# Fitting a nanobody to a putative Nitrospirillum nuclease

How does a binder grip a surface built largely from small, nonpolar side chains? Alanine and glycine offer little to hold, and nearby glutamates are costly to bury without a partner. That was the problem posed by a site on the putative nuclease of a predicted toxin-antitoxin system from Nitrospirillum. All the structures and outcomes here came from a model and remain unverified by experiment.

The target: MAPRFLIDENLSPQVARHLRDTLGYDAVHVNEVGLSGQPDDTVLTWALERQHIVVTSNADDFRRLGRASPGHPGLAILLDAVGRQQQVALTVILAEAVEARLQAGEPAAGQLFEVDRAGAVRVFPLP

The starting nanobody: QVQLQESGGGLVQAGGSLRLSCAASGNNVENYFNGWYRQAPGKEREFVAAITRTGITFYADSVKGRFTISRDNAKNTVYLQMNSLKPEDTAVYYCASGGPRYWGQGTQVTVSS

Numbering is sequential along each chain, with no antibody scheme. Every mutation was in the binder, and the starting design served as the first running best.

## Round 1: p.Ile56Leu/p.Pro100Gly

The predicted effect of p.Ile56Leu/p.Pro100Gly on binding, judged against the running best, was a large reduction. The binder's Ile56, in CDR2, had rested against target Val92, while its Pro100, in CDR3, grazed target Arg101 and Val121. The variant had no reliable pose, and neither mutation could be blamed separately.

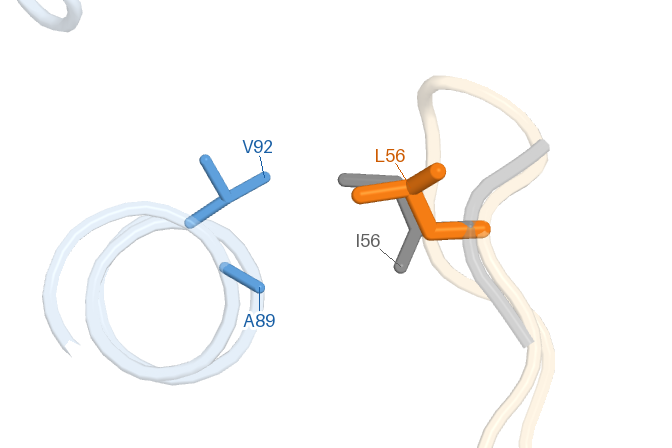
Here p.Ile56Leu is overlaid on the earlier pose, with the old side chain gray, the new one orange, and target Ala89 and Val92 blue. Throughout, dashed lines are the polar contacts of just the one model drawn; the discussion ignores those that don't recur across predictions.

## Round 2: p.Thr52Ser/p.Phe58Val/p.Arg101Val

Against the running best, p.Thr52Ser/p.Phe58Val/p.Arg101Val likely lost heavily on binding. In CDR2, Thr52 had met target Val92, Ile93 and Glu96, and Phe58 had covered target Ala89, Leu90, Ile93, Ala118 and Gly119. The binder's Arg101 had paired with target Glu106. All three side chains shrank, possibly leaving too little nonpolar contact.

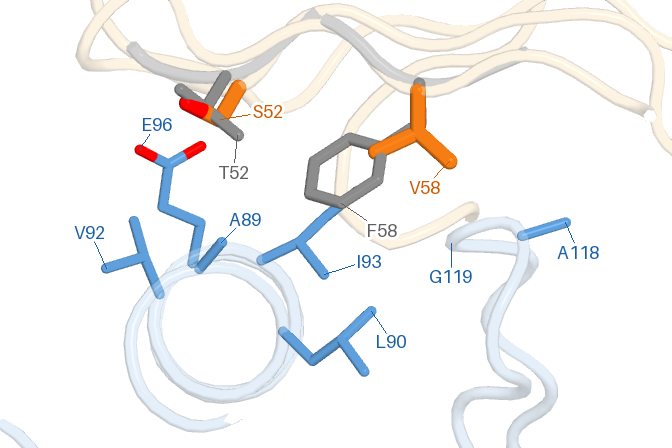
The overlay shows p.Thr52Ser/p.Phe58Val beside target Val92, Ile93, Glu96 and Ala118.

## Round 3: p.Gly98Ser/p.Tyr102Met

With p.Gly98Ser/p.Tyr102Met in place, predicted binding was much weaker than for the running best. In CDR3, Gly98 had brushed target Ala100 and Arg101, and Tyr102 target Ala104. Such light contacts did not explain the loss.

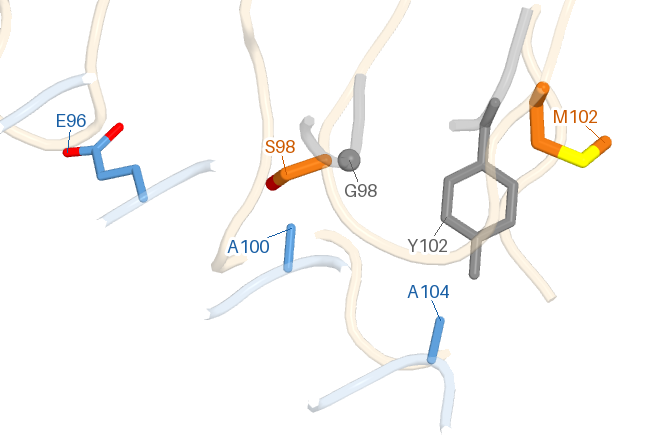
The overlay shows p.Gly98Ser/p.Tyr102Met with target Glu96, Ala100 and Ala104.

## Round 4: p.Phe58Leu

Swapped into the running best, p.Phe58Leu sharply impaired modelled binding. Leucine kept the hydrophobic character but gave no dependable pose. The broad, flat ring had probably suited the target's shallow patch from Ala89 across to Gly119 better than a branched chain could.

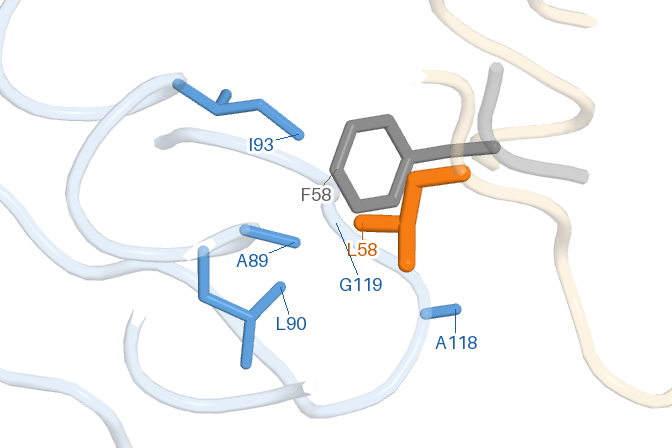
Here p.Phe58Leu appears with target Ala89, Leu90, Ile93, Ala118 and Gly119.

## Round 5: p.Gly99His/p.Arg101Lys/p.Tyr102Asp

The binder with p.Gly99His/p.Arg101Lys/p.Tyr102Asp was expected to bind far less avidly than the running best. Its Gly99 had skimmed target Ala97, Ala100, Val121 and Val123, where histidine may have been too bulky. Lysine preserved a positive charge, while aspartate added a negative one where tyrosine had met target Ala104. Their effects could not be separated.

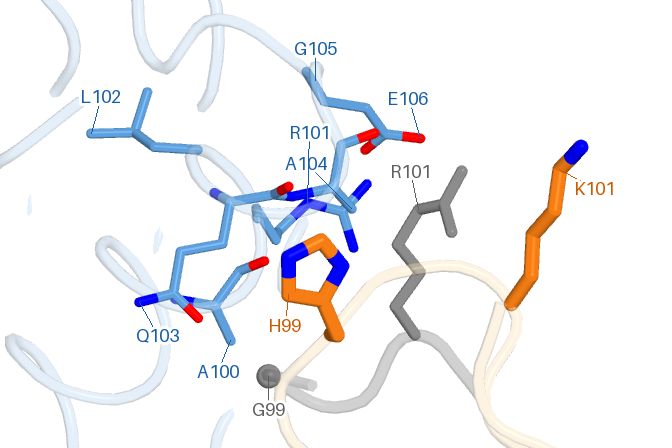
The overlay shows p.Gly99His/p.Arg101Lys near target Ala100, Ala104 and Glu106.

## Round 6: p.Tyr32His/p.Gly98Asp

Next, p.Tyr32His/p.Gly98Asp appeared in the model to impair binding severely. The binder's Tyr32, in CDR1, had leaned on target Ala100, which Gly98 also approached. A smaller, more polar ring and a carboxylate may have been poor company for that methyl group.

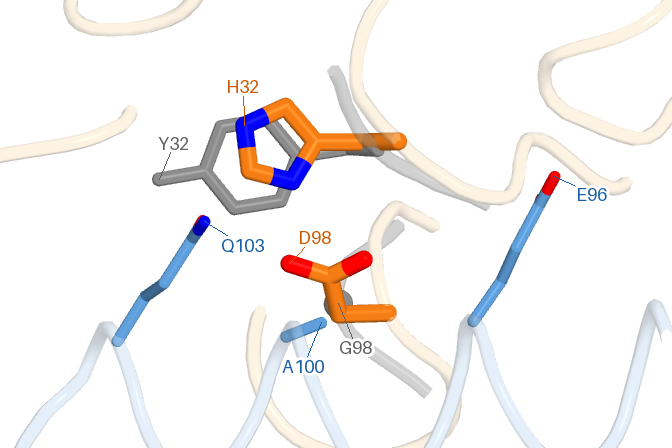
The overlay shows p.Tyr32His/p.Gly98Asp with target Glu96, Ala100 and Gln103.

## Round 7: p.Arg101Val

The predicted effect of p.Arg101Val, judged against the running best, was an improvement. Arginine had touched target Ala104 and formed a salt bridge with target Glu106; valine kept only the alanine contact. Perhaps a compact hydrophobe was worth more than a flexible ion pair. This became the running best, suggesting that round 2's loss involved its CDR2 mutations.

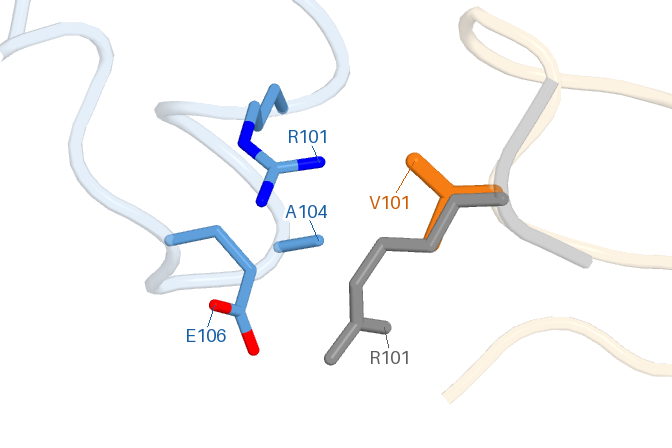
Here p.Arg101Val appears with target Arg101, Ala104 and Glu106.

## Round 8: p.Gly99Ala

Against the new running best, p.Gly99Ala likely lost on binding by a wide margin. It added just a methyl group near target Ala97 and Val121, yet the model could not place the binder securely. This version of CDR3 may have needed glycine's backbone freedom.

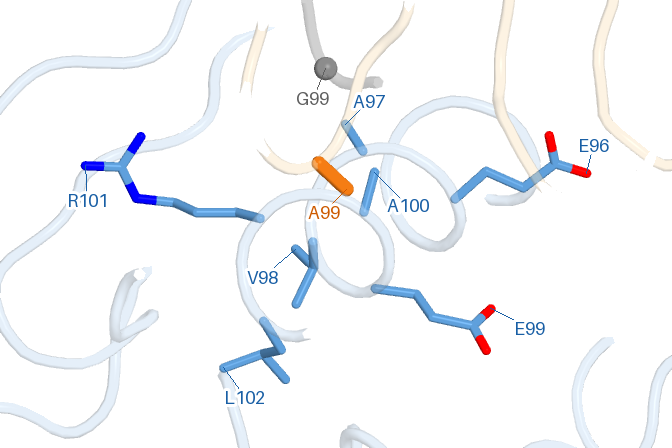
The overlay shows p.Gly99Ala beside target Ala97, Ala100 and Arg101.

## Round 9: p.Thr54Asp

With p.Thr54Asp in place, computed binding was far weaker than for the running best. In CDR2, Thr54 had lightly touched target Leu23, Val92 and Glu96. Repulsion from that glutamate may have mattered in this background, but no trustworthy pose was available to show it.

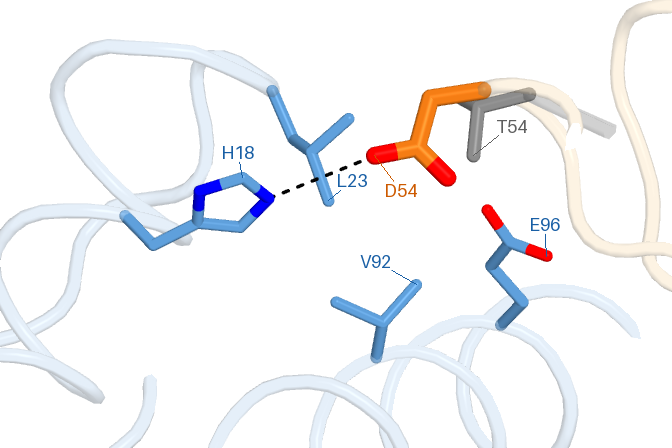
Here p.Thr54Asp appears with target His18, Leu23, Val92 and Glu96.

## Round 10: p.Phe58His/p.Gly98Ser

Swapped into the running best, p.Phe58His/p.Gly98Ser greatly impaired predicted binding. Histidine offered a polar ring to the target's nonpolar patch around Ile93, a plausible mismatch. Serine, replacing a glycine close to target Ala100, could also have contributed.

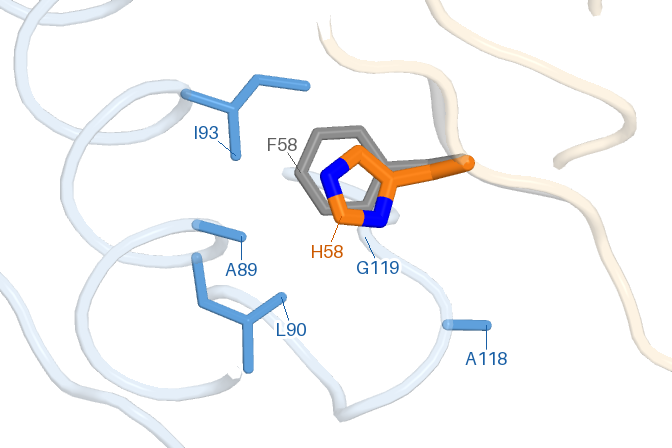
The overlay shows p.Phe58His against target Leu90, Ile93 and Ala118.

## Round 11: p.Thr54Arg/p.Gly99Leu

The binder with p.Thr54Arg/p.Gly99Leu was predicted to bind much less avidly than the running best. Arginine might have complemented target Glu96, and leucine target Val121, but no clear binding geometry emerged. Either could have been too large.

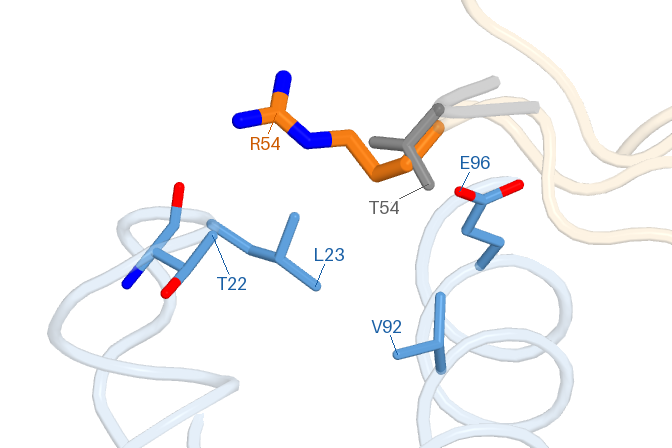
The overlay shows p.Thr54Arg with target Leu23, Val92 and Glu96.

## Round 12: p.Tyr102Leu

Modelled alone, p.Tyr102Leu appeared to impair binding greatly. The tyrosine had only glanced against target Ala104, too little to account for this. Its ring may have helped support CDR3.

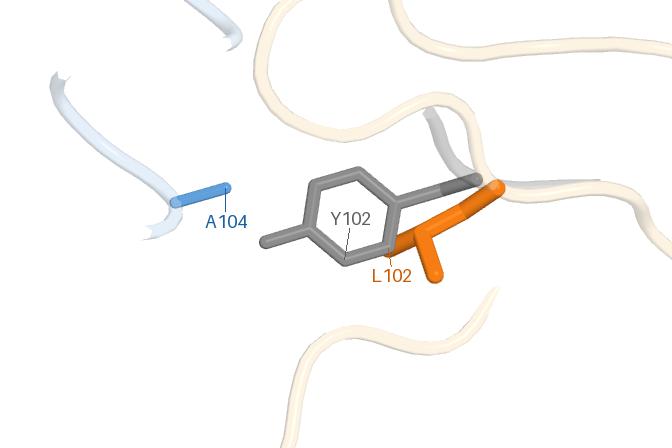
The overlay shows p.Tyr102Leu beside target Ala104.

## Round 13: p.Pro100Val/p.Tyr102Ser

The computed effect of p.Pro100Val/p.Tyr102Ser, judged against the running best, was a large reduction in binding. The original residues had only skirted target Val121 and Ala104, respectively. Given round 12, losing the tyrosine might have been enough.

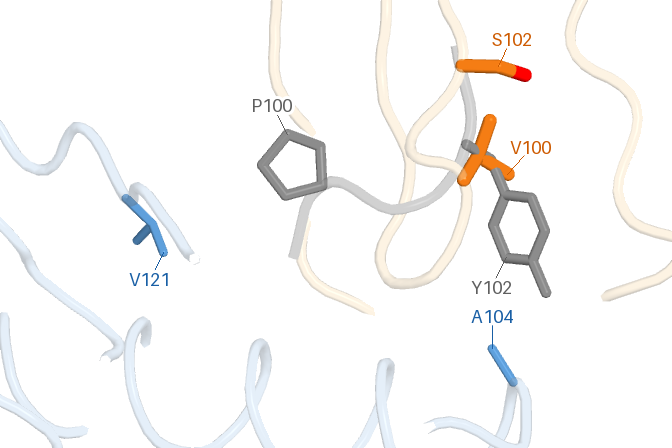
The overlay shows p.Pro100Val/p.Tyr102Ser with target Ala104 and Val121.

## Round 14: p.Phe58Leu

Against the running best, which now carried Val101, p.Phe58Leu again likely lost heavily on binding. The altered CDR3 apparently could not compensate for removing the ring from target Leu90, Ile93 and their neighbours.

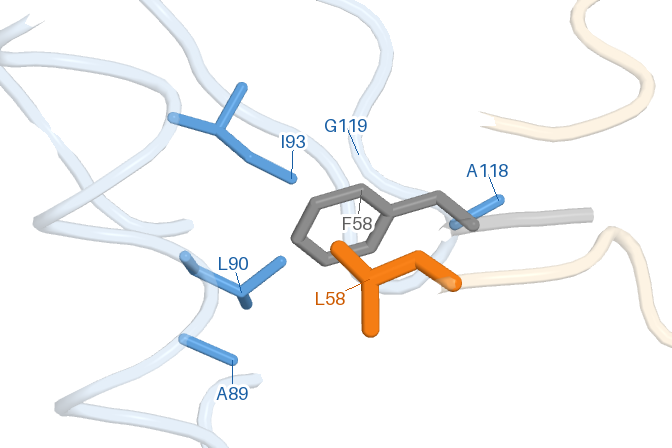
Here p.Phe58Leu appears with target Ala89, Leu90, Ile93, Ala118 and Gly119.

## Round 15: p.Asn31Arg/p.Phe33Pro

With p.Asn31Arg/p.Phe33Pro in place, predicted binding was stronger than for the running best. In CDR1, Asn31 had made no lasting contact, whereas arginine just reached target Gln103. Phe33 had lain against target Ile93, Glu96 and Ala97; proline retained only Glu96. Arginine's reach or proline's rigidity may have outweighed the lost packing. Both were carried forward.

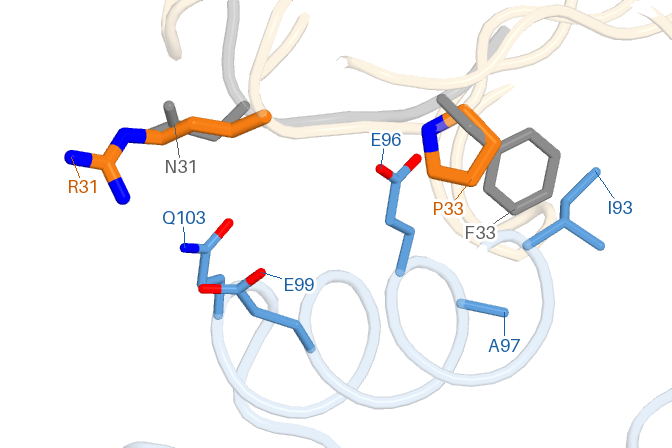
Here p.Asn31Arg/p.Phe33Pro appears with target Ile93, Glu96, Ala97 and Gln103.

## Round 16: p.Gly99Ala

Swapped into this running best, p.Gly99Ala again sharply impaired modelled binding. The glycine still lay close to target Ala97 and Val121, and the new CDR1 had apparently done nothing to accommodate a methyl there.

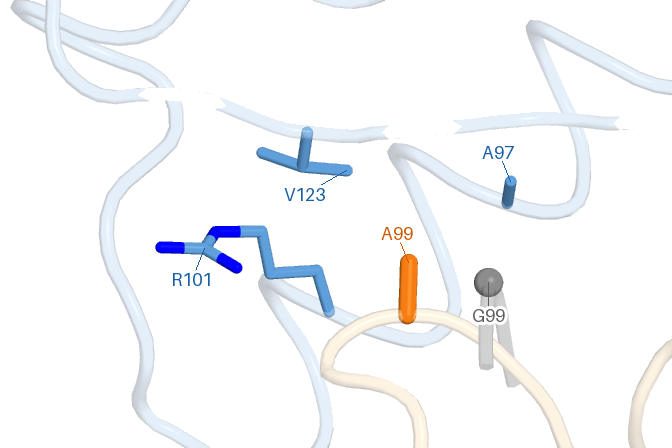
Here p.Gly99Ala appears with target Ala97, Arg101 and Val123.

## Round 17: p.Thr54Asp/p.Gly99Ala/p.Pro100Gly

The binder with p.Thr54Asp/p.Gly99Ala/p.Pro100Gly was expected to bind more avidly than the running best. Its Ala99 settled against target Val121, while Gly100 gave up proline's faint contact there. Asp54 met target Leu23 more firmly than threonine had, though it sat near the like charge of target Glu96.

Each mutation had appeared in a losing variant. Perhaps the new glycine freed the loop to accommodate alanine, but no variant isolated that effect. All three were carried forward.

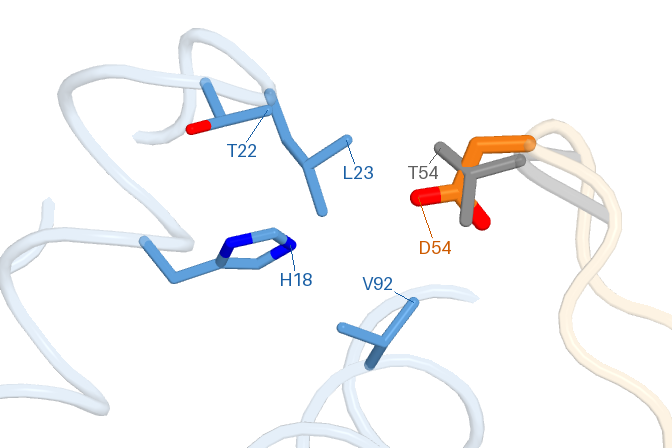
Here p.Thr54Asp appears with target His18, Thr22, Leu23 and Val92.

## Round 18: p.Ala50Tyr/p.Arg53Tyr/p.Asp54Pro

In the model, p.Ala50Tyr/p.Arg53Tyr/p.Asp54Pro appeared to impair binding severely. The binder's Arg53 had made a backbone hydrogen bond to target Glu96 and a salt bridge with target Glu99, and tyrosine could not supply that charge. Added bulk at binder position 50, near target Ile93, or a stiffened backbone beside target Leu23 might also have hurt.

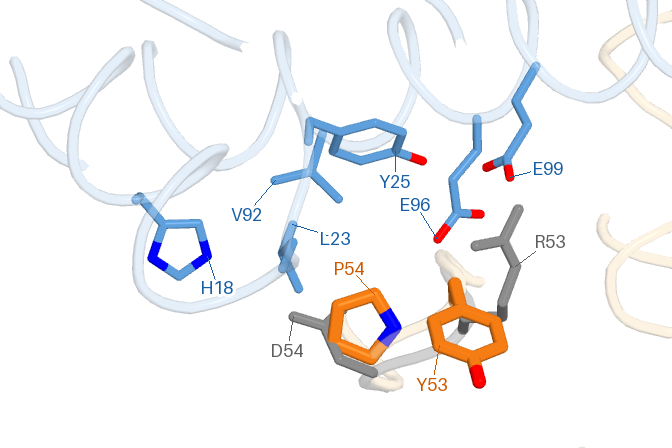
The overlay shows p.Arg53Tyr/p.Asp54Pro with target Leu23, Tyr25, Glu96 and Glu99.

## Round 19: p.Phe58Asn

Against the running best, p.Phe58Asn likely lost on binding by a large margin. A small polar amide was presumably ill suited to covering target Leu90, Ile93 and Ala118, and the pose became uncertain.

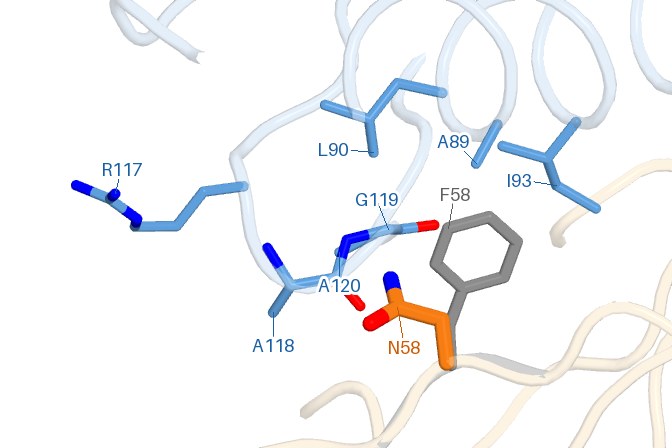
The overlay shows p.Phe58Asn with target Leu90, Ile93, Ala118 and Gly119.

## The design as a whole

The overall best came from round 17 and carried p.Asn31Arg/p.Phe33Pro/p.Thr54Asp/p.Gly99Ala/p.Pro100Gly/p.Arg101Val. Its predicted binding was far better than the start's, with a confidently modelled interface.

Its sequence: QVQLQESGGGLVQAGGSLRLSCAASGNNVERYPNGWYRQAPGKEREFVAAITRDGITFYADSVKGRFTISRDNAKNTVYLQMNSLKPEDTAVYYCASGAGVYWGQGTQVTVSS

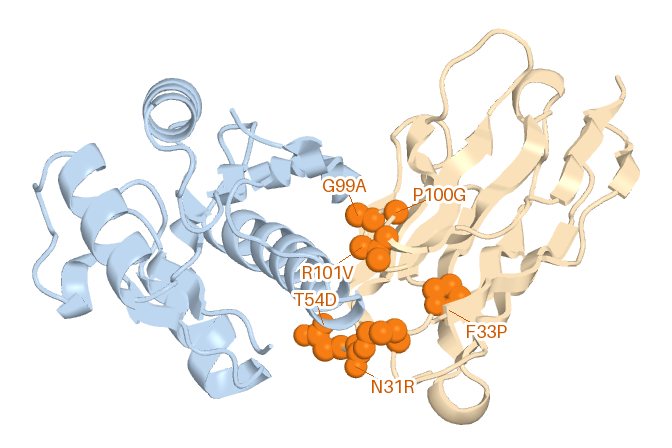
The whole complex shows the target in pale blue, the binder in pale orange and the mutated side chains as orange spheres.

## What this target wants

The predictions favored a broad nonpolar ring at binder position 58, spanning the target's helical Leu90 and Ile93 and its Ala118 and Gly119. Around it, framework Phe47 covered target Ala118 through Ala120, while the binder's Thr52 and Ile56 met target Val92. At the polar edges, the binder's Arg53 paired with target Glu99, and its Arg31 hydrogen-bonded to target Gln103 in the final model.

In CDR3, the predictions favored Gly98, a compact Val101 against target Ala100 and Arg101, and an aromatic Tyr102 against target Ala104. The binder's Ala99, Gly100 and Asp54 were favored only as a set. The things to avoid were smaller or polar replacements for Phe58, removal of Tyr102, and enlargement of Gly99 on its own.